Changing an antibody against a NifU domain protein

The target is NIF system FeS cluster assembly NifU C-terminal domain-containing protein: MHEQVQEALNKLRPFLLRDGGDVELVEVNDGIVRLRLLGACGSCPSSMITLKAGIERALVSAVPGVREIEQIV

The starting antibody Fv, numbered sequentially along each chain, is: VH: QVQLVQSGAEVKKPGSSVKVSCKASGYTFTDYHISWVRQAPGQGLEYLGIIRPLIGSANYNEKFKGRVTITADKSTSTAYMELSSLRSEDTAVYYCAREPSLFASDDVGMDVWGQGTMVTVSS VL: DVVMTQSPLSLPVTLGQPASISCRSSQSFVDSNGYALFYWFQQRPGQSPRRLIYKVSDRDSGVPDRFSGSGSGTDFTLKISRVEAEDVGVYYCMQIYGTTATFGQGTKLEIK

In silico complex, binder last:
Amino acid sequence: MHEQVQEALNKLRPFLLRDGGDVELVEVNDGIVRLRLLGACGSCPSSMITLKAGIERALVSAVPGVREIEQIV
Amino acid sequence: QVQLVQSGAEVKKPGSSVKVSCKASGYTFTDYHISWVRQAPGQGLEYLGIIRPLIGSANYNEKFKGRVTITADKSTSTAYMELSSLRSEDTAVYYCAREPSLFASDDVGMDVWGQGTMVTVSS
Amino acid sequence: DVVMTQSPLSLPVTLGQPASISCRSSQSFVDSNGYALFYWFQQRPGQSPRRLIYKVSDRDSGVPDRFSGSGSGTDFTLKISRVEAEDVGVYYCMQIYGTTATFGQGTKLEIK
């Protein structure tokens, strides 16, 4: 699952970079994907909520077994 | 049909400001970003900046930072670009262009363009 | 500072012959997964720019298959296998890097 999640995240990176941010995969456990949001978007609360929701929708859709994401500081 | 319709041509004096509108239709406005690009007569394309209508954040080409303000109004599906302290070299056609966000498509980049707005700065 | 350099700047072509336009970036923004944020636009006389190619080589909707894009690193090419009268215009390369974008100077394609 970790490999599938990393591959899906790599496809999202152009959008995140366009928004001034990036993402780092920390771990995948029991359908929960733990991520670190990087750059300018990692420090703006409204950007963070929007990016988290968008990333979550994309991962749940693309990777069977993913249920939700968690942001790690 | 996806459309970006811009406001009409403007003639301005040096030192004044101009505000160009870009009305979007045919798609979910907040699923896309709006970028602004200009083209001086007989010249190439120059990127100005981008607005993310969903969250209201903008970024600018550093060349124009301090003179350009880009905004969006979600209720009217309209983006705006305002350029202040106008000079004669700001005479150009100003374009808005749509960019997919991660909610809309699997690509980035300027996929649909407005018709352009001629801004002439002359004394 | 990213600089995008197109060659040639003027390209007279005989109808039905191939055309090739080069674009070189001063910096590469292609990651290990092959996501190059590199694009080609066509601007016909009196019209707005139109996206032709995205992701280096993917044709946009409605773009004829005589247009092809290629390249990697800092060197990119747009090819037209057989130039038609409707291909007259200016072609721009563009690269997106982070929150900004840079265009090449443009290549004016004319029929001889």
């Amino acid at each position: 699952m970790h490999e599938q999640v990393q591959e899906a995240l790599n496809k999202l990176r152009p959008f995140l970079l366009r928004d001034g941010g990036d993402v780092e995969l920390v771990e995948v456990n029991d359908g929960i994907v733990r991520l670190r949001l990087l750059g300018a978007c990692g420090s703006c609360p409204s950007s963070m909520i929007t990016l988290k929701a968008g990333i979550e929708r994309a991962l749940v859709s693309a990777v069977p077994g993913v249920r939700e994401i968690e942001q790690i500081v | 049909q996806v459309q970006l319709v811009q406001s009409g041509a403007e003639v301005k004096k040096p030192g004044s400001s101009v505000k160009v509108s870009c009305k979007a239709s045919g798609y979910t406005f907040t699923d896309y970003h709006i970028s602004w690009v200009r083209q001086a007569p007989g010249q190439g394309l120059e990127y100005l900046g981008i607005i993310r209508p969903l969250i209201g954040s903008a970024n600018y080409n550093e060349k124009f930072k301090g003179r350009v303000t880009i905004t969006a109004d979600k209720s009217t599906s309209t983006a705006y670009m305002e350029l202040s302290s106008l000079r004669s070299e700001d005479t150009a056609v100003y374009y808005c262009a749509r960019e997919p966000s991660l909610f809309a498509s699997d690509d980035v980049g300027m996929d649909v363009w407005g018709q352009g707005t001629m801004v002439t700065v002359s004394s | 500072d990213v600089v995008m350099t197109q060659s040639p700047l003027s390209l007279p072509v005989t109808l039905g012959q191939p055309a090739s336009i080069s674009c070189r970036s001063s910096q590469s923004f292609v990651d290990s997964n092959g996501y190059a944020l590199f694009y080609w636009f066509q601007q016909r006389p009196g019209q707005s720019p139109r996206r032709l190619i995205y992701k280096v080589s993917d044709r946009d909707s409605g773009v004829p298959d005589r247009f092809s894009g290629s390249g990697s690193g800092t060197d990119f090419t747009l090819k037209i296998s057989r130039v038609e009268a409707e291909d007259v215009g200016v072609y721009y390369c563009m690269q997106i890097y982070g929150t900004t974008a840079t265009f090449g100077q443009g290549t004016k394609l004319e029929i001889k």

All structures and binding outcomes here are computational estimates, and none has been measured.

In the starting design, our first incumbent, heavy-chain I50 grazes target R18, L102 rests on target F15, and F103 covers target T50 and G54. Would I50→P, L102→V and F103→Y together mature affinity? No, predicted affinity erodes, and the incumbent stays. No reliable pose emerges to show which change is responsible.

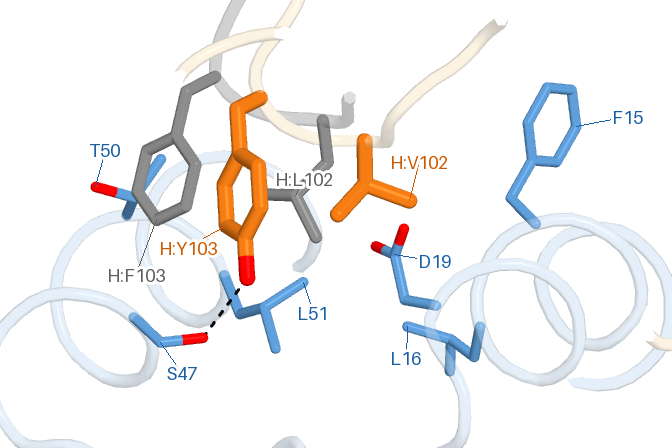
Heavy-chain F103→Y and L102→V, old side chains in gray overlaid on the new pose in orange, with target F15, L16, D19, S47, T50 and L51 in blue. Each close-up shows one of several predicted models, with close polar atoms joined by dashes; the discussion ignores those that don't recur across predictions.

Heavy-chain I55 touches target S47. After I55→P, does the binder attach better? No, it is predicted to attach about as before, so the change is dropped. Proline meets target S46 and S47, and heavy-chain P100 and L102 gain contacts, without evident benefit.

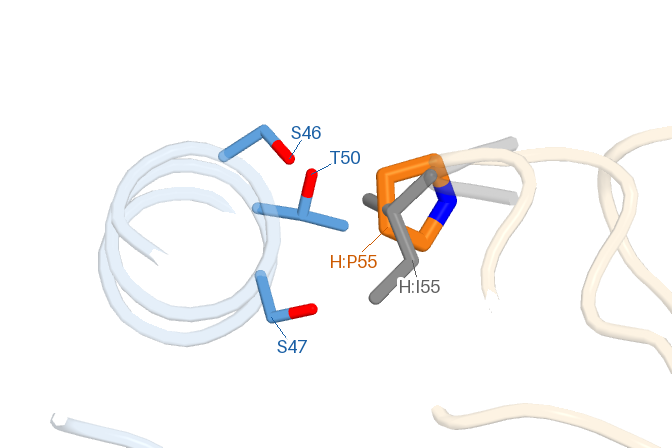
Heavy-chain I55→P with target S46, S47 and T50.

Light-chain N33 lies against target N10. Does N33→Q hurt or help binding? Neither, by prediction, and asparagine stays. Glutamine makes no lasting contact, suggesting that touching N10 matters little.

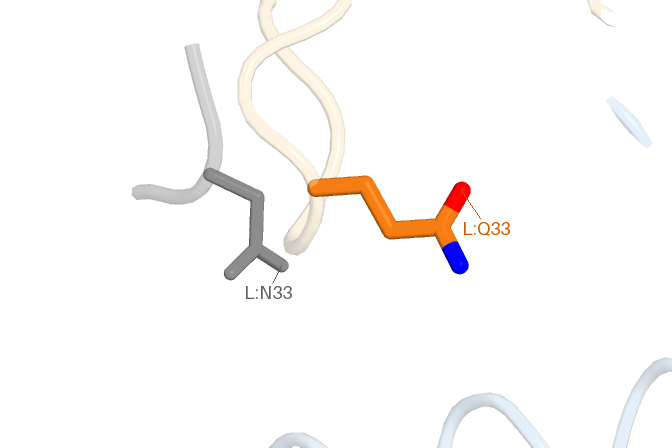
Light-chain N33→Q, old binder overlaid on the new pose, with no target residue close enough to draw.

Heavy-chain F103 covers target T50 and G54. After F103→I, how well does this binder bind? Probably about as well, the model says, so the incumbent stands. Isoleucine keeps T50 but loses G54, perhaps offset by a new backbone hydrogen bond from heavy-chain L102 to target R57.

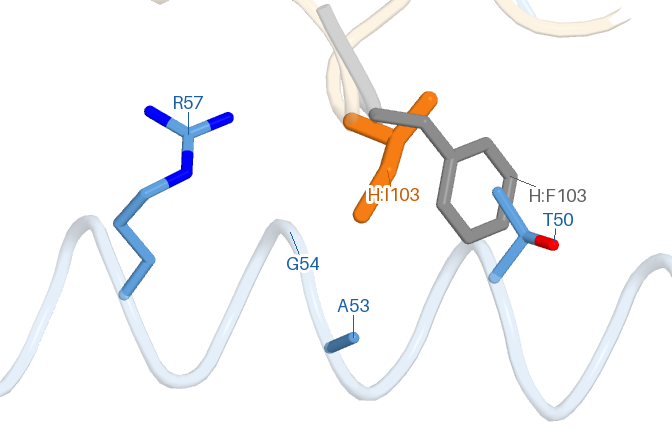
Heavy-chain F103→I, overlaid on the new pose, with target T50, A53, G54 and R57.

Heavy-chain H33 hydrogen-bonds to target D19, while heavy-chain R52 forms a salt bridge with it and bonds to the backbone of target R18. The backbone of light-chain T99 also bonds to R18. Would H33→Q, R52→E and T99→Q mature affinity? No, computed affinity falls, and all are discarded. The pose is uncertain, but replacing a positive charge with a negative one beside D19 may cause repulsion.

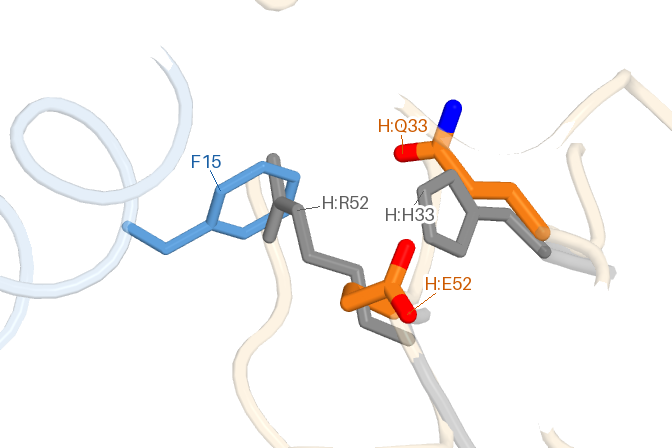
Heavy-chain R52→E and H33→Q, overlaid on the new pose, with target F15.

Heavy-chain L102, in CDR-H3, rests on F15 in a target helix. Does the binder attach better after L102→F? Yes, it is predicted to, and this becomes the incumbent. Phenylalanine keeps F15, and its backbone bonds to target D19. The pose shifts: heavy-chain R52 reaches the backbone of target L17, heavy-chain F103 trades target T50 for L16 and D19, and heavy-chain I55 leaves target S47. The larger aromatic ring plausibly suits this hydrophobic surface.

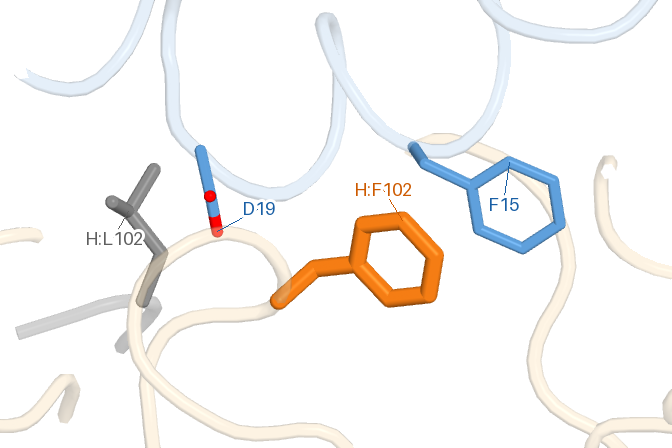
Heavy-chain L102→F, overlaid on the new pose, with target F15 and D19.

Heavy-chain F102 now contacts target F15 and D19, and light-chain A101 brushes target R18. Do F102→L and A101→P hurt or help? They hurt predicted binding greatly and are dropped. No dependable pose results. This step undoes the previous gain, and proline may also distort the light-chain loop that holds R18.

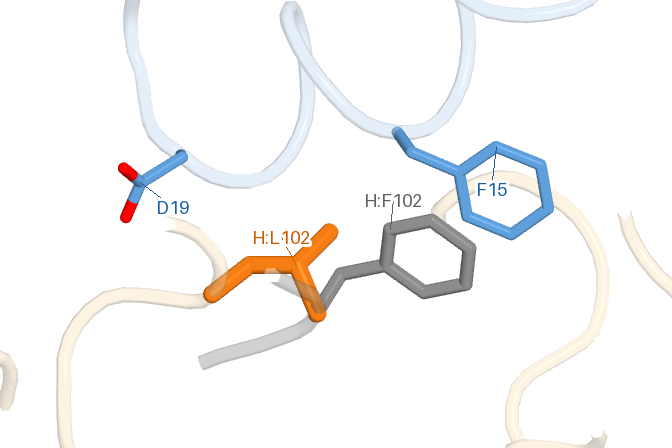
Heavy-chain F102→L with target F15 and D19.

On the heavy chain, I50 presses on target R18, S101 grazes target D19, and F103 meets target L16, D19, L51 and G54. After I50→T, S101→N and F103→R, how well does the binder bind? Far less well, by prediction, so the incumbent remains. The pose is unresolved, though a charge among the target's leucines is one possible cost.

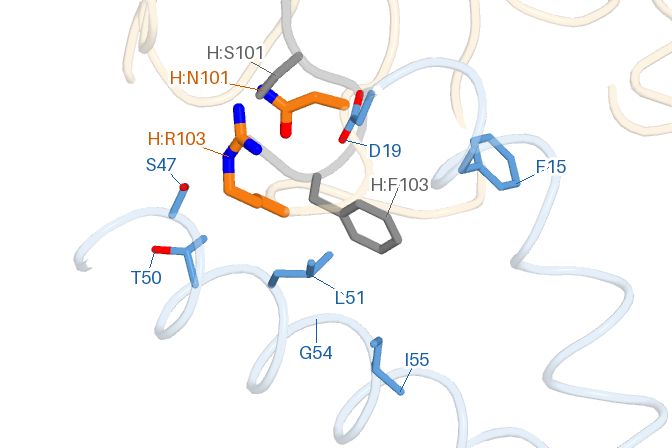
Heavy-chain F103→R and S101→N with target F15, D19, T50, L51, G54 and I55.

Heavy-chain H33 lies against target D19 and hydrogen-bonds to it. Would H33→N mature affinity? No, it erodes modelled affinity, and histidine stays. The smaller side chain may support D19 less well in this setting, but there is no trustworthy pose to confirm that.

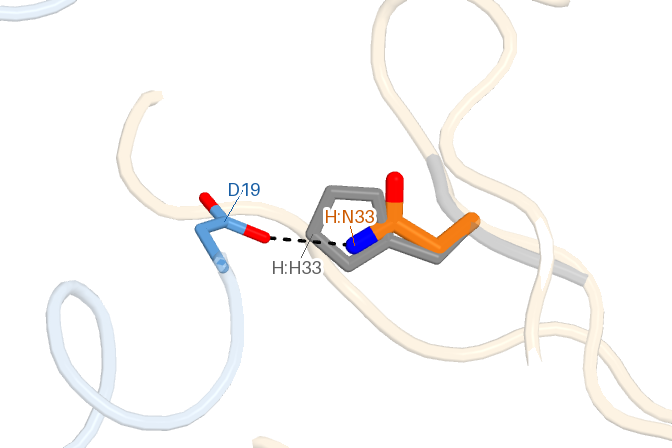
Heavy-chain H33→N, overlaid on the new pose, with target D19.

Heavy-chain R52 bonds to the target backbone at L17 and R18 and touches D19 and G20, while heavy-chain L54 meets target S47. Does the binder attach better after R52→H and L54→D? No, it is expected to attach far less well, and neither is kept. No clear pose forms. Histidine may be too short to replace arginine's bonds, though the aspartate could also contribute.

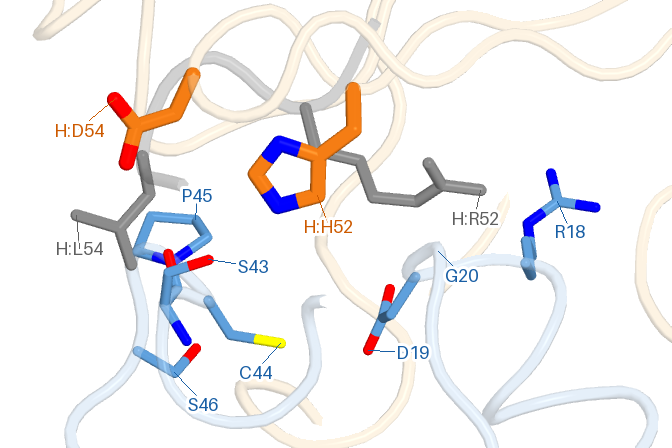
Heavy-chain R52→H and L54→D with target R18 to G20 and S43 to S46.

Heavy-chain L54 still meets target S47, and heavy-chain F103 lies on target L16, L51 and G54, its backbone bonded to D19. Do L54→N and F103→P hurt or help? They help predicted binding, and both enter the incumbent. Asparagine has no stable contact, and proline sits on target T50 and G54. In the shifted pose, heavy-chain R52 trades a backbone bond at target L17 for one at D19, and heavy-chain F102 loses its D19 bond but gains target L51 and G54. The compact proline may make room for its neighbour's ring.

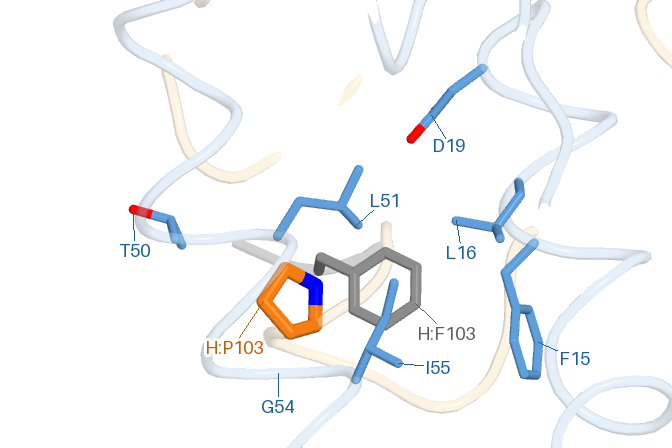
Heavy-chain F103→P with target F15, L16, D19, T50, L51, G54 and I55.

Heavy-chain H33 hydrogen-bonds to target D19, while heavy-chain S101 has no consistent partner. After H33→N and S101→R, how well does the binder bind? Probably better, by prediction, and both carry forward. Asparagine keeps the hydrogen bond, and arginine adds a salt bridge to D19. Heavy-chain I50 and I55 gain target R18 and A40, respectively. Since H33→N alone fares worse on an earlier incumbent, the salt bridge is a plausible explanation, although this step does not isolate it.

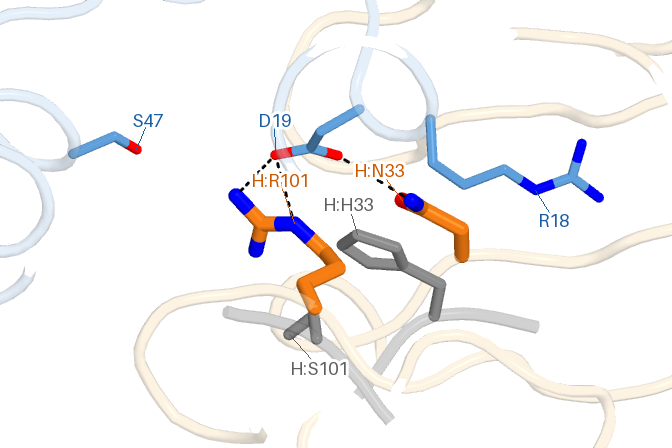
Heavy-chain H33→N and S101→R with target R18, D19 and S47.

Heavy-chain D106 skims target F15, and light-chain G34 and Y35 have no firm contacts. Would D106→E, G34→D and Y35→D mature affinity? Yes, predicted affinity matures, giving a new incumbent. Heavy-chain E106 lies on F15, light-chain D34 and N33 meet target P14, and light-chain D35 remains unengaged. Broader coverage of this helix, partly through glutamate's longer reach, may explain the joint gain.

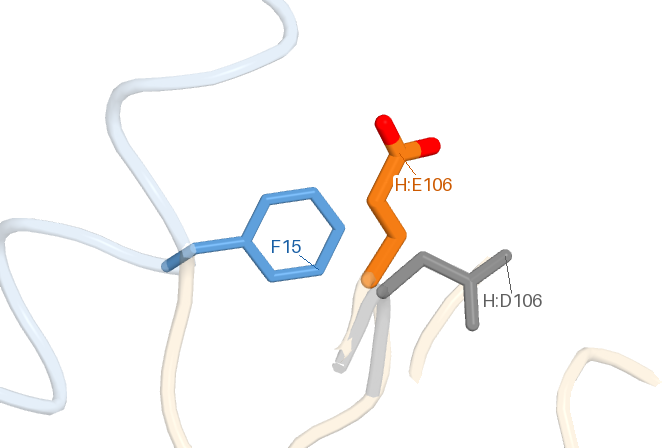
Heavy-chain D106→E with target F15.

Heavy-chain N33 bonds to target D19, and heavy-chain R52 holds the backbone of target R18 while touching D19 and G20. After heavy-chain N33→K and R52→Q, does the binder attach better? No, modelled attachment is far weaker, and the incumbent stays. Lysine forms a salt bridge with D19 but sits near the positive R18, glutamine hardly reaches D19, and heavy-chain R101 loses its salt bridge. Repulsion and lost bonds probably outweigh the new pairing.

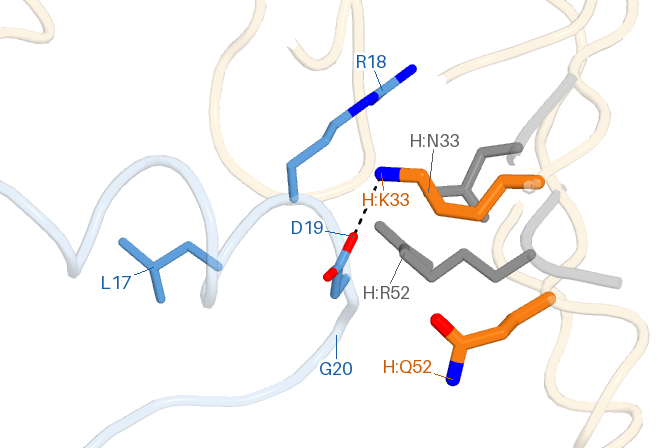
Heavy-chain R52→Q and N33→K with target L17, R18, D19 and G20.

Heavy-chain F102 nestles among target L12, F15, L16, L51, G54 and I55, and light-chain D34 rests on target P14. Do F102→L and D34→S hurt or help? They sharply hurt computed binding and are discarded. Leucine retains only F15, L16 and L51, serine just brushes P14, and heavy-chain P103 loses G54. An underfilled hydrophobic pocket is a likely contributor.

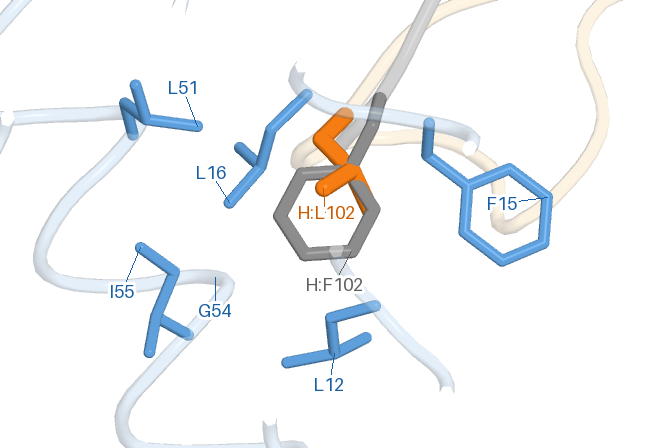
Heavy-chain F102→L with target L12, F15, L16, L51, G54 and I55.

Heavy-chain R101 forms a salt bridge with target D19, and light-chain A101 grazes target R18. After R101→S and A101→G, how well does the binder bind? Much less well, the prediction suggests, so neither is kept. There is no convincing pose, but serine cannot supply the charge, and glycine may loosen the light-chain loop.

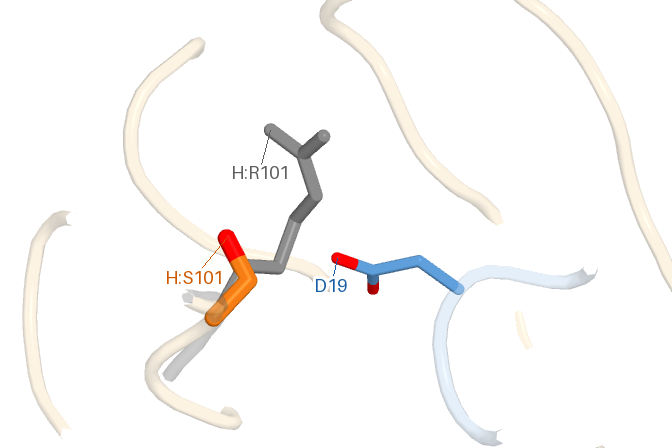
Heavy-chain R101→S with target D19.

Heavy-chain V108 sits against target R18. Would V108→I mature affinity? No, expected affinity declines, and valine stays. Isoleucine keeps R18 and adds target F15, but light-chain N33 loses target K11 and P14. The extra bulk may nudge that helix away from the light chain.

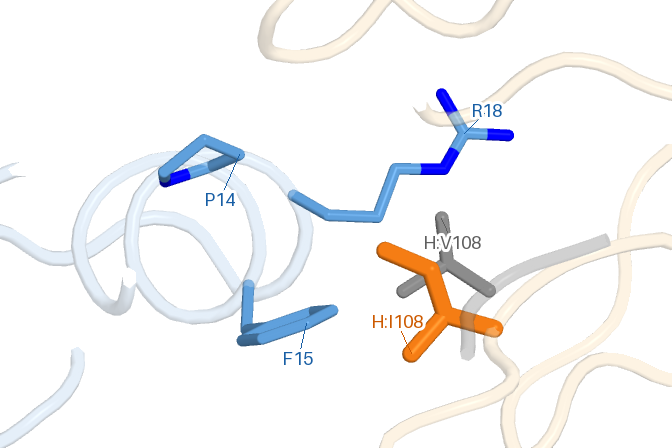
Heavy-chain V108→I with target P14, F15 and R18.

The best design overall carries heavy-chain H33→N, L54→N, S101→R, L102→F, F103→P and D106→E, with light-chain G34→D and Y35→D. It is predicted to bind far better than the start, with moderate confidence in its modelled interface.

Its sequence is: VH: QVQLVQSGAEVKKPGSSVKVSCKASGYTFTDYNISWVRQAPGQGLEYLGIIRPNIGSANYNEKFKGRVTITADKSTSTAYMELSSLRSEDTAVYYCAREPRFPASEDVGMDVWGQGTMVTVSS VL: DVVMTQSPLSLPVTLGQPASISCRSSQSFVDSNDDALFYWFQQRPGQSPRRLIYKVSDRDSGVPDRFSGSGSGTDFTLKISRVEAEDVGVYYCMQIYGTTATFGQGTKLEIK

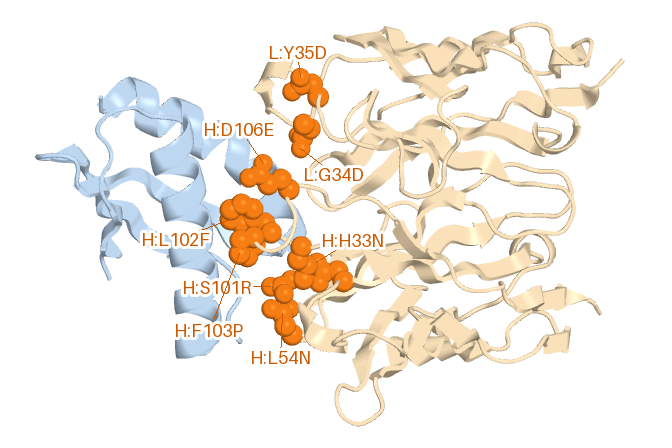
The final complex, with the target pale blue, the binder pale orange and side chains that differ from the start as orange spheres.

Against this target, the predictions favor an aromatic ring at heavy-chain 102, set between the target helices bearing F15 and L51, with a compact proline beside it at 103. Around target D19, they favor arginines at heavy-chain 52 and 101 and a neutral hydrogen-bonding side chain at heavy-chain 33. Target R18 is held by a salt bridge from heavy-chain E99, the backbone of light-chain G98 to T100, and the nonpolar heavy-chain I50 and V108 and light-chain I96. Heavy-chain E106 and light-chain N33 and D34 extend the interface over target F15 and P14.

The predictions disfavor leucine in place of heavy-chain F102 and isoleucine in place of heavy-chain V108. Less certainly, since these changes come in groups, they also disfavor replacing either heavy-chain arginine near target D19, putting lysine at heavy-chain 33 beside target R18, or altering heavy-chain I50 or light-chain A101.